Mutations in a nanobody directed at an Aspergillus ABM domain-containing protein

Target sequence: MTLVLAVWEKDGHLMKSQPGFLHAQLHKGIDNSNLILNIATWESVEALRNAYQQEIFQKTLEEYPKGTIIYQHIVQKVAVLRFH

Starting nanobody sequence: EVQLVESGGGLVQPGGSLRLSCAASGRTSIIYAMGWFRQAPGQEREFVALIELIEGITDYSDSAKGRFTISRDNAKNTVYLQMNSLKPEDTGVYFCAAKLLIFSNYYYWGQGTQVTVSS

The site combines a helical surface of the target, from Val45 to Glu62, with the following loop and strand, out to Ile74. The starting binder lays CDR3 mainly against the helical part, CDR1 along the loop, and CDR2 by target Tyr71 and His73. Numbering is sequential along each chain and follows no antibody scheme. All structures and binding outcomes are computed, and none has been tested experimentally. Each design is compared with its parent, the best design up to that point.

Design 1. With serine 29 to tyrosine, leucine 100 to alanine and leucine 101 to methionine, the binder is predicted to bind far less avidly. No reliable pose emerges. In the parent, Ser29 touches the target loop, Leu100 lies against target Gln58 and Glu62, and Leu101 meets target Tyr52, Phe57, Gln58 and Leu61. Disturbing this packing may be costly, but the three effects cannot be separated.

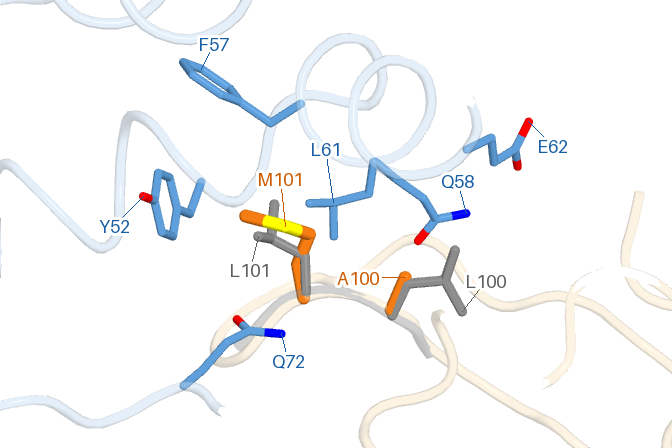
Leucine 100 to alanine and leucine 101 to methionine near target Tyr52, Phe57, Gln58 and Glu62, with old side chains gray, new ones orange and target residues blue. The close-ups each come from a single predicted structure, whose polar contacts are dashed; the description keeps to bonds found in a majority of the models.

Design 2. For the variant with isoleucine 30 to valine, tyrosine 32 to isoleucine and tyrosine 106 to phenylalanine, predicted binding deteriorates sharply. The original residues rest on target Glu62 and Ile70, on Gln72, and on Glu55, respectively. Each replacement is smaller, but the pose is too uncertain to show which loss matters.

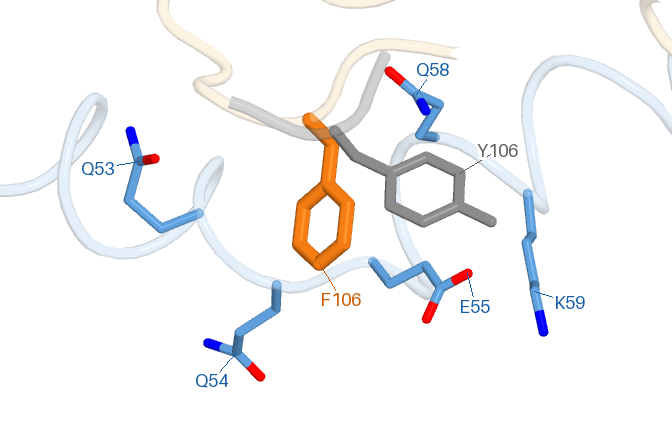
Tyrosine 106 to phenylalanine near target Glu55, Gln58 and Lys59.

Design 3. The computed verdict on serine 29 to glycine is improved binding. The binder gives up a hydrogen bond to the target Thr68 backbone and packing on Ile69, keeping its backbone-to-backbone bond with Ile70. Lost contacts do not explain a gain, though glycine may let the two backbones pair more comfortably. This design becomes the parent.

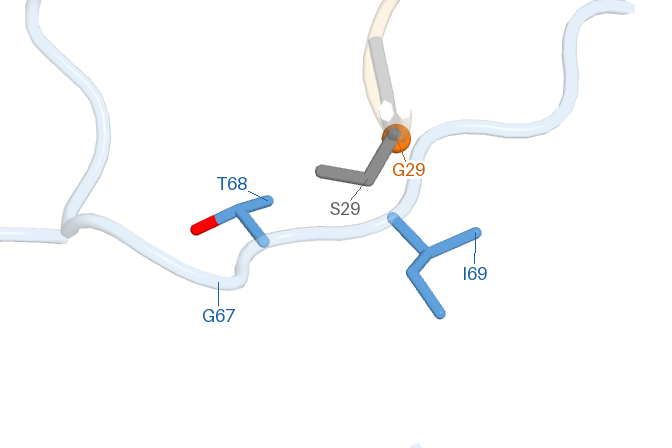
Serine 29 to glycine beside target Gly67, Thr68 and Ile69.

Design 4. After glycine 29 to serine, leucine 101 to glycine and asparagine 105 to arginine, the modelled interface is much less stable. The binder finds no dependable pose. Besides reversing design 3, these mutations strip the hydrophobic side chain from position 101 and replace the asparagine that bonded to target Gln53. The emptied hydrophobic patch is one plausible cause.

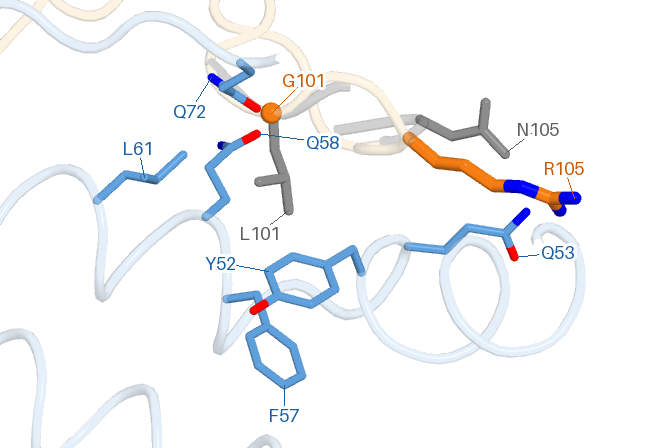
Leucine 101 to glycine and asparagine 105 to arginine near target Tyr52, Gln53, Phe57 and Leu61.

Design 5. With glycine 29 to leucine, isoleucine 30 to leucine and tyrosine 108 to lysine, predicted engagement fades. Leu29 touches target Gly67 and Ile69 but loses the backbone bond to Ile70. Leu30 no longer reaches target Glu62, and binder Leu101 leaves target Leu61. Lys108 forms a salt bridge with target Glu62, which apparently cannot offset these losses.

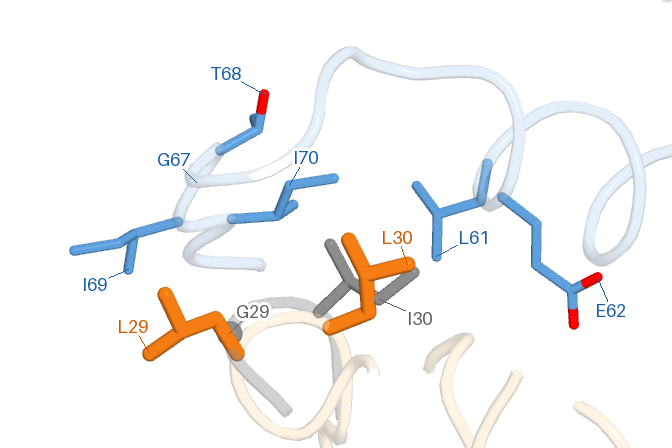
Glycine 29 to leucine and isoleucine 30 to leucine near target Glu62, Gly67, Ile69 and Ile70.

Design 6. With leucine 100 to tyrosine, the binder is expected to bind about as before. The ring adds packing on target Leu61 and the residue hydrogen-bonds to target Glu62, while binder Tyr108 loses its own bond to that glutamate. The exchange may roughly cancel, and the parent is retained.

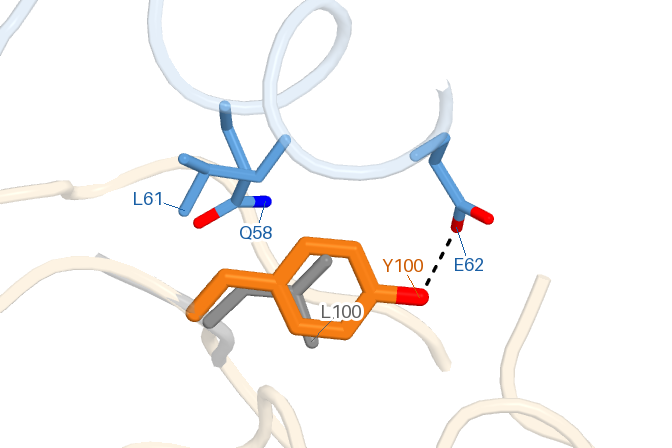
Leucine 100 to tyrosine near target Gln58, Leu61 and Glu62.

Design 7. For the variant with isoleucine 54 to glycine, isoleucine 57 to arginine and tyrosine 108 to arginine, predicted binding improves. Arg108 replaces a hydrogen bond to target Glu62 with a salt bridge. Gly54 gives up contact with target Tyr71, position 57 has no lasting contact before or after, and binder Leu100 and Leu101 loosen slightly. The charge pair is an attractive explanation, but it is not isolated, and the design with Lys108 fared worse. All three mutations pass into the new parent.

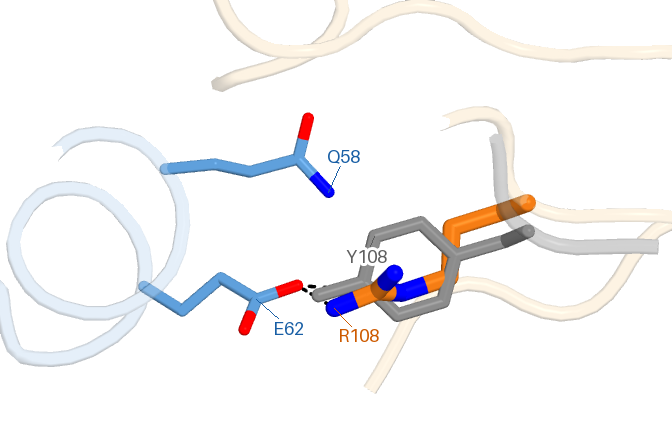
Tyrosine 108 to arginine near target Gln58 and Glu62.

Design 8. The computed verdict on isoleucine 30 to leucine, leucine 100 to tyrosine and leucine 101 to phenylalanine is greatly reduced binding. All three new side chains reach target Leu61, and Tyr100 bonds to target Glu62. However, binder Ile102 stops packing against target Tyr52 and Gln72, suggesting that added bulk displaces this part of CDR3.

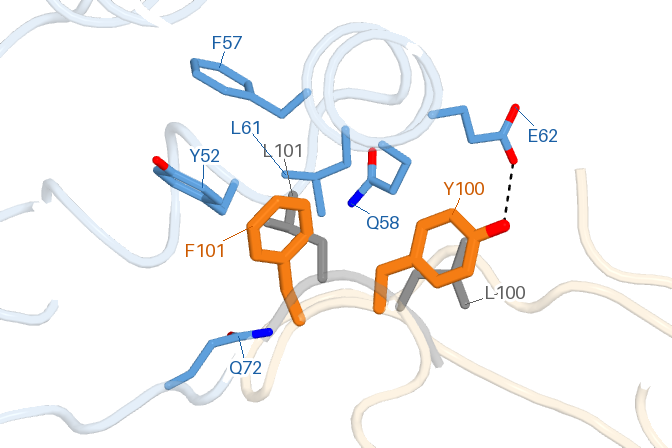
Leucine 100 to tyrosine and leucine 101 to phenylalanine near target Tyr52, Leu61, Glu62 and Gln72.

Design 9. After glutamate 55 to aspartate, leucine 100 to tyrosine and leucine 101 to phenylalanine, the modelled interface is far less stable. The binder's shorter Asp55 loses the hydrogen bond and packing with target His73. The two rings make the same contacts as in design 8, and binder Ile102 suffers the same losses.

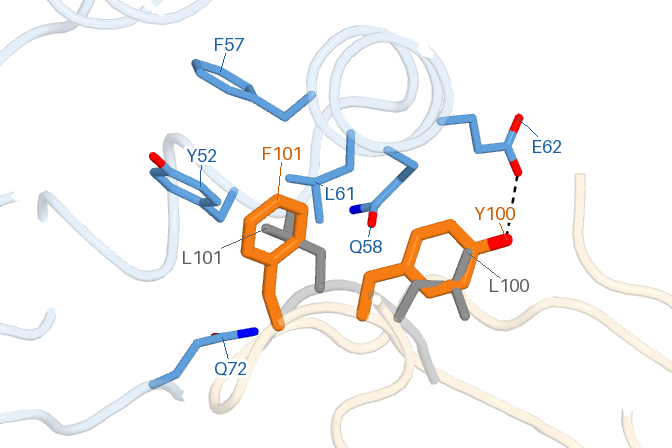
Leucine 100 to tyrosine and leucine 101 to phenylalanine near target Tyr52, Phe57, Gln58 and Glu62.

Design 10. With leucine 101 to phenylalanine alone, predicted engagement fades markedly. The ring keeps target Tyr52, Phe57 and Gln58 and adds Leu61, yet binder Ile102 again loses target Tyr52 and Gln72. In this parent the mutation is harmful by itself, perhaps because the ring gains its contact at a neighbor's expense.

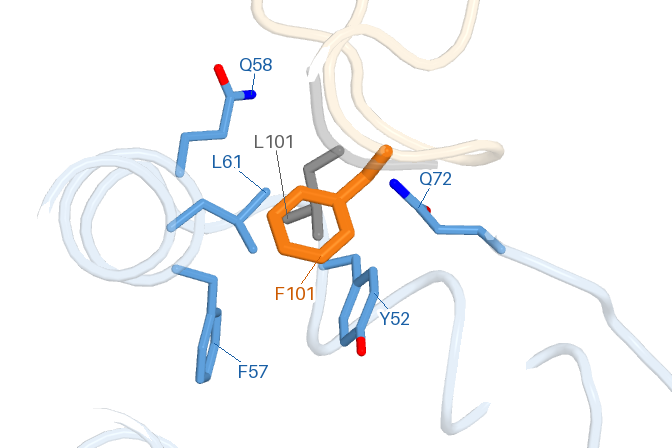
Leucine 101 to phenylalanine among target Tyr52, Phe57, Gln58, Leu61 and Gln72.

Design 11. With isoleucine 30 to leucine, leucine 101 to phenylalanine and tyrosine 106 to phenylalanine, the binder is predicted to bind much less avidly. Leu30 keeps the existing contacts, but Phe101 shifts to target Tyr52 and Gln72, abandoning Phe57 and Gln58. Phe106 leaves target Glu55, binder Leu100 leaves target Glu62, and binder Ile102 loses the same packing again. CDR3 appears poorly seated.

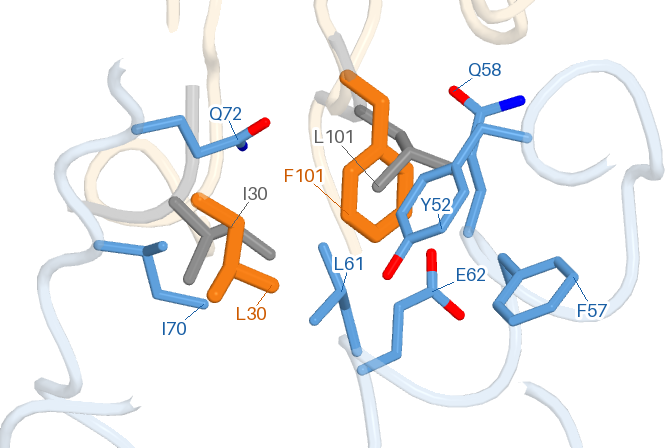
Isoleucine 30 to leucine and leucine 101 to phenylalanine near target Tyr52, Glu62, Ile70 and Gln72.

Design 12. For the variant with leucine 100 to tyrosine, leucine 101 to phenylalanine and tyrosine 106 to phenylalanine, predicted binding improves. Phe101 now spans target Tyr52, Phe57, Gln58, Leu61 and Gln72. Tyr100 adds packing on target Leu61 and hydrogen bonds to Glu62 and, through its own backbone, Gln58. Binder Ser104 gains a bond to the target Tyr52 backbone. Meanwhile Phe106 has no steady contact, binder Glu55 releases target His73, and binder Ile102 still loses target Tyr52. Each mutation has appeared in poorer designs, so the gain seems to depend on the combination, possibly through a resettling of CDR3. This design becomes the parent.

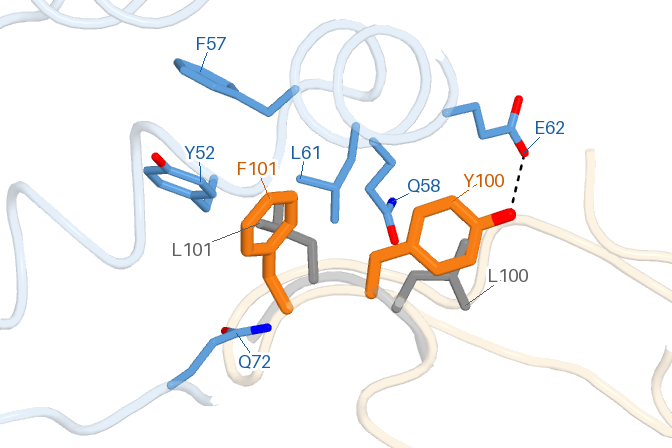
Leucine 100 to tyrosine and leucine 101 to phenylalanine near target Tyr52, Phe57, Leu61, Glu62 and Gln72.

Design 13. The computed verdict on tyrosine 100 to valine, isoleucine 102 to leucine and tyrosine 107 to leucine is severely reduced binding. No credible pose remains. Ile102 only grazes the target in the parent, whereas Tyr100 covers target Gln58, Leu61 and Glu62, and Tyr107 covers Glu55, Gln58 and Lys59. Removing both rings from the helix is the likelier cause.

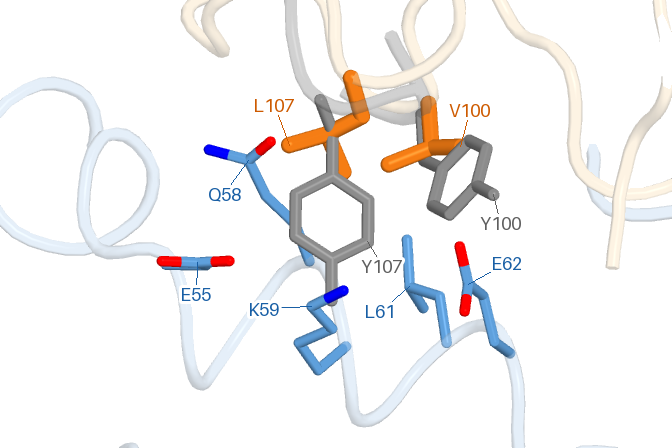
Tyrosine 100 to valine and tyrosine 107 to leucine near target Glu55, Gln58, Lys59 and Glu62.

Design 14. After phenylalanine 103 to lysine, the modelled interface is far less stable, with no trustworthy pose. The parent's ring sits among target Val45, Leu48, Arg49 and Ile74. Lysine would bring a positive charge into this largely hydrophobic pocket, next to an arginine, which probably explains the loss.

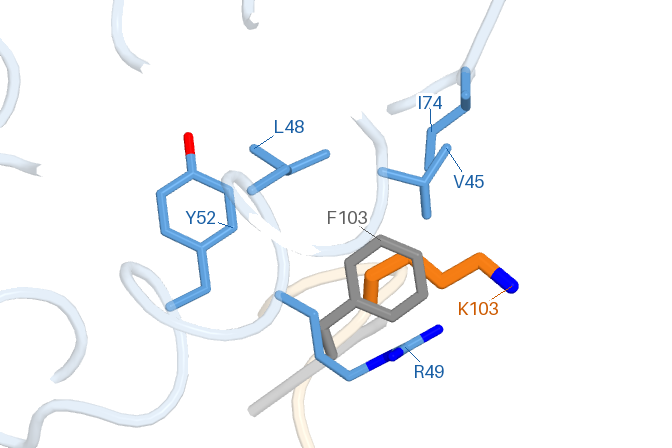
Phenylalanine 103 to lysine near target Val45, Leu48, Arg49 and Ile74.

Design 15. With tyrosine 107 to threonine, predicted engagement falls steeply. Threonine touches and hydrogen-bonds to target Gln58 but no longer reaches Glu55 or Lys59. Binder Phe103 and Ser104 also lose their bonds to target Gln53 and Tyr52. The broad ring may therefore both cover the helix and steady the rest of CDR3.

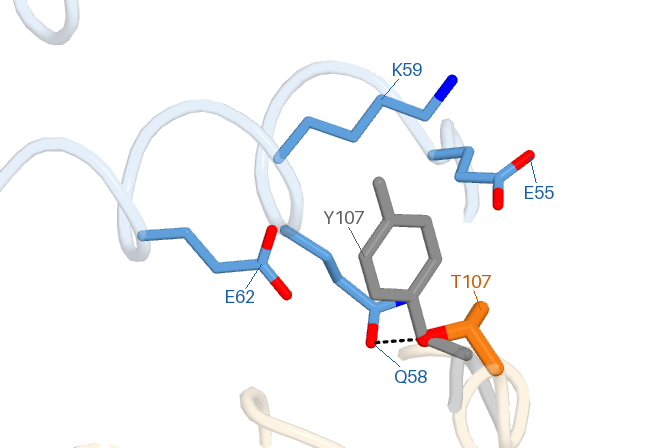
Tyrosine 107 to threonine near target Glu55, Gln58 and Lys59.

Design 16. With isoleucine 30 to arginine, tyrosine 100 to leucine and phenylalanine 103 to leucine, the binder is expected to bind far less avidly. Its pose is unresolved. Arginine puts a charge where Ile30 met target Leu61, Glu62 and Ile70, Leu100 cannot make a side-chain bond to target Glu62, and Leu103 offers less to fill the pocket. Any of these could contribute.

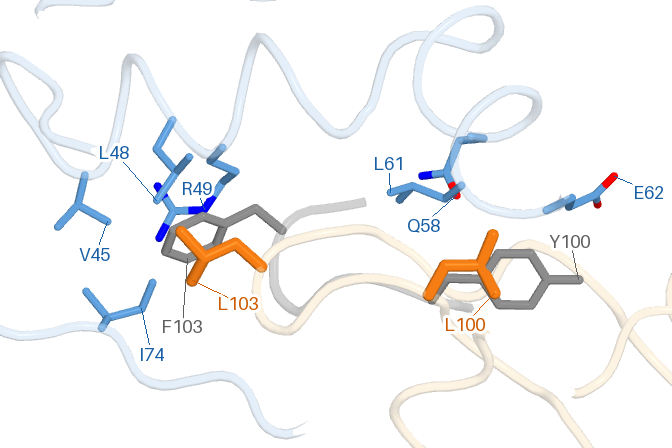
Tyrosine 100 to leucine and phenylalanine 103 to leucine near target Val45, Leu48, Leu61, Glu62 and Ile74.

Design 17. For the variant with arginine 27 to asparagine, isoleucine 102 to leucine and arginine 108 to glutamine, predicted binding deteriorates greatly. Asn27 keeps target Tyr64 and Lys66 but loses Glu62, and Gln108 merely brushes that glutamate in place of a salt bridge. Leu102 packs against target Ile74, and other CDR3 contacts rearrange. Withdrawing both arginines from target Glu62 plausibly outweighs the new contacts.

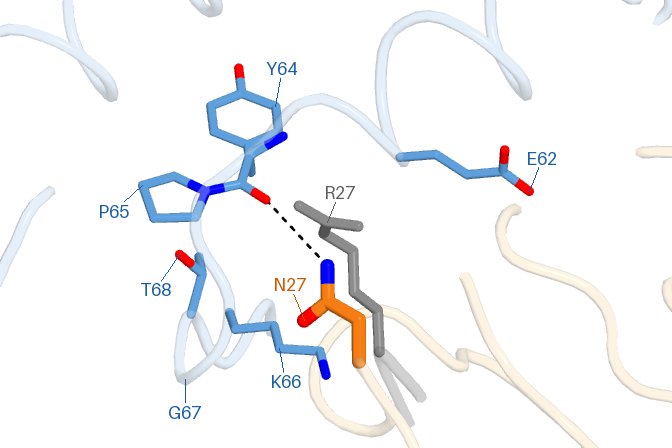
Arginine 27 to asparagine near target Glu62, Tyr64 and Lys66.

The best overall is design 12, which has a confidently modelled interface and is predicted to bind far better than the starting nanobody. It carries Gly29, Gly54, Arg57, Tyr100, Phe101, Phe106 and Arg108.

Final sequence: EVQLVESGGGLVQPGGSLRLSCAASGRTGIIYAMGWFRQAPGQEREFVALIELGEGRTDYSDSAKGRFTISRDNAKNTVYLQMNSLKPEDTGVYFCAAKYFIFSNFYRWGQGTQVTVSS

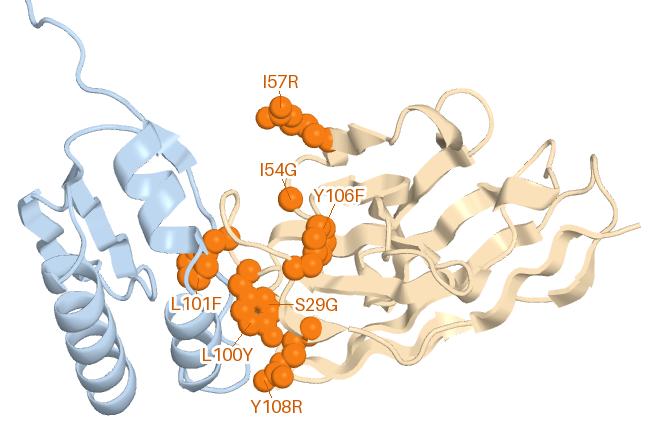
The final complex, with the target pale blue, the binder pale orange and side chains that differ from the start as orange spheres.

The predictions favor a binder that covers the target's helical surface with aromatic CDR3 side chains. The clearest requirements are Phe103 in the pocket at target Val45, Leu48, Arg49 and Ile74, and Tyr107 across target Glu55, Gln58 and Lys59. Position 101 suits a hydrophobic residue against target Tyr52 and Phe57, with phenylalanine favored only alongside Tyr100 and Phe106. Target Glu62 appears to prefer positive and hydrogen-bonding partners, supplied by binder Arg108, Arg27 and Tyr100. In CDR1, the models favor Gly29 pairing with the target Ile70 backbone and Ile30 packing beside it. They argue against a charge at binder position 103, a small side chain at 107, removing both arginines near target Glu62, and adding bulk that unseats neighboring residues.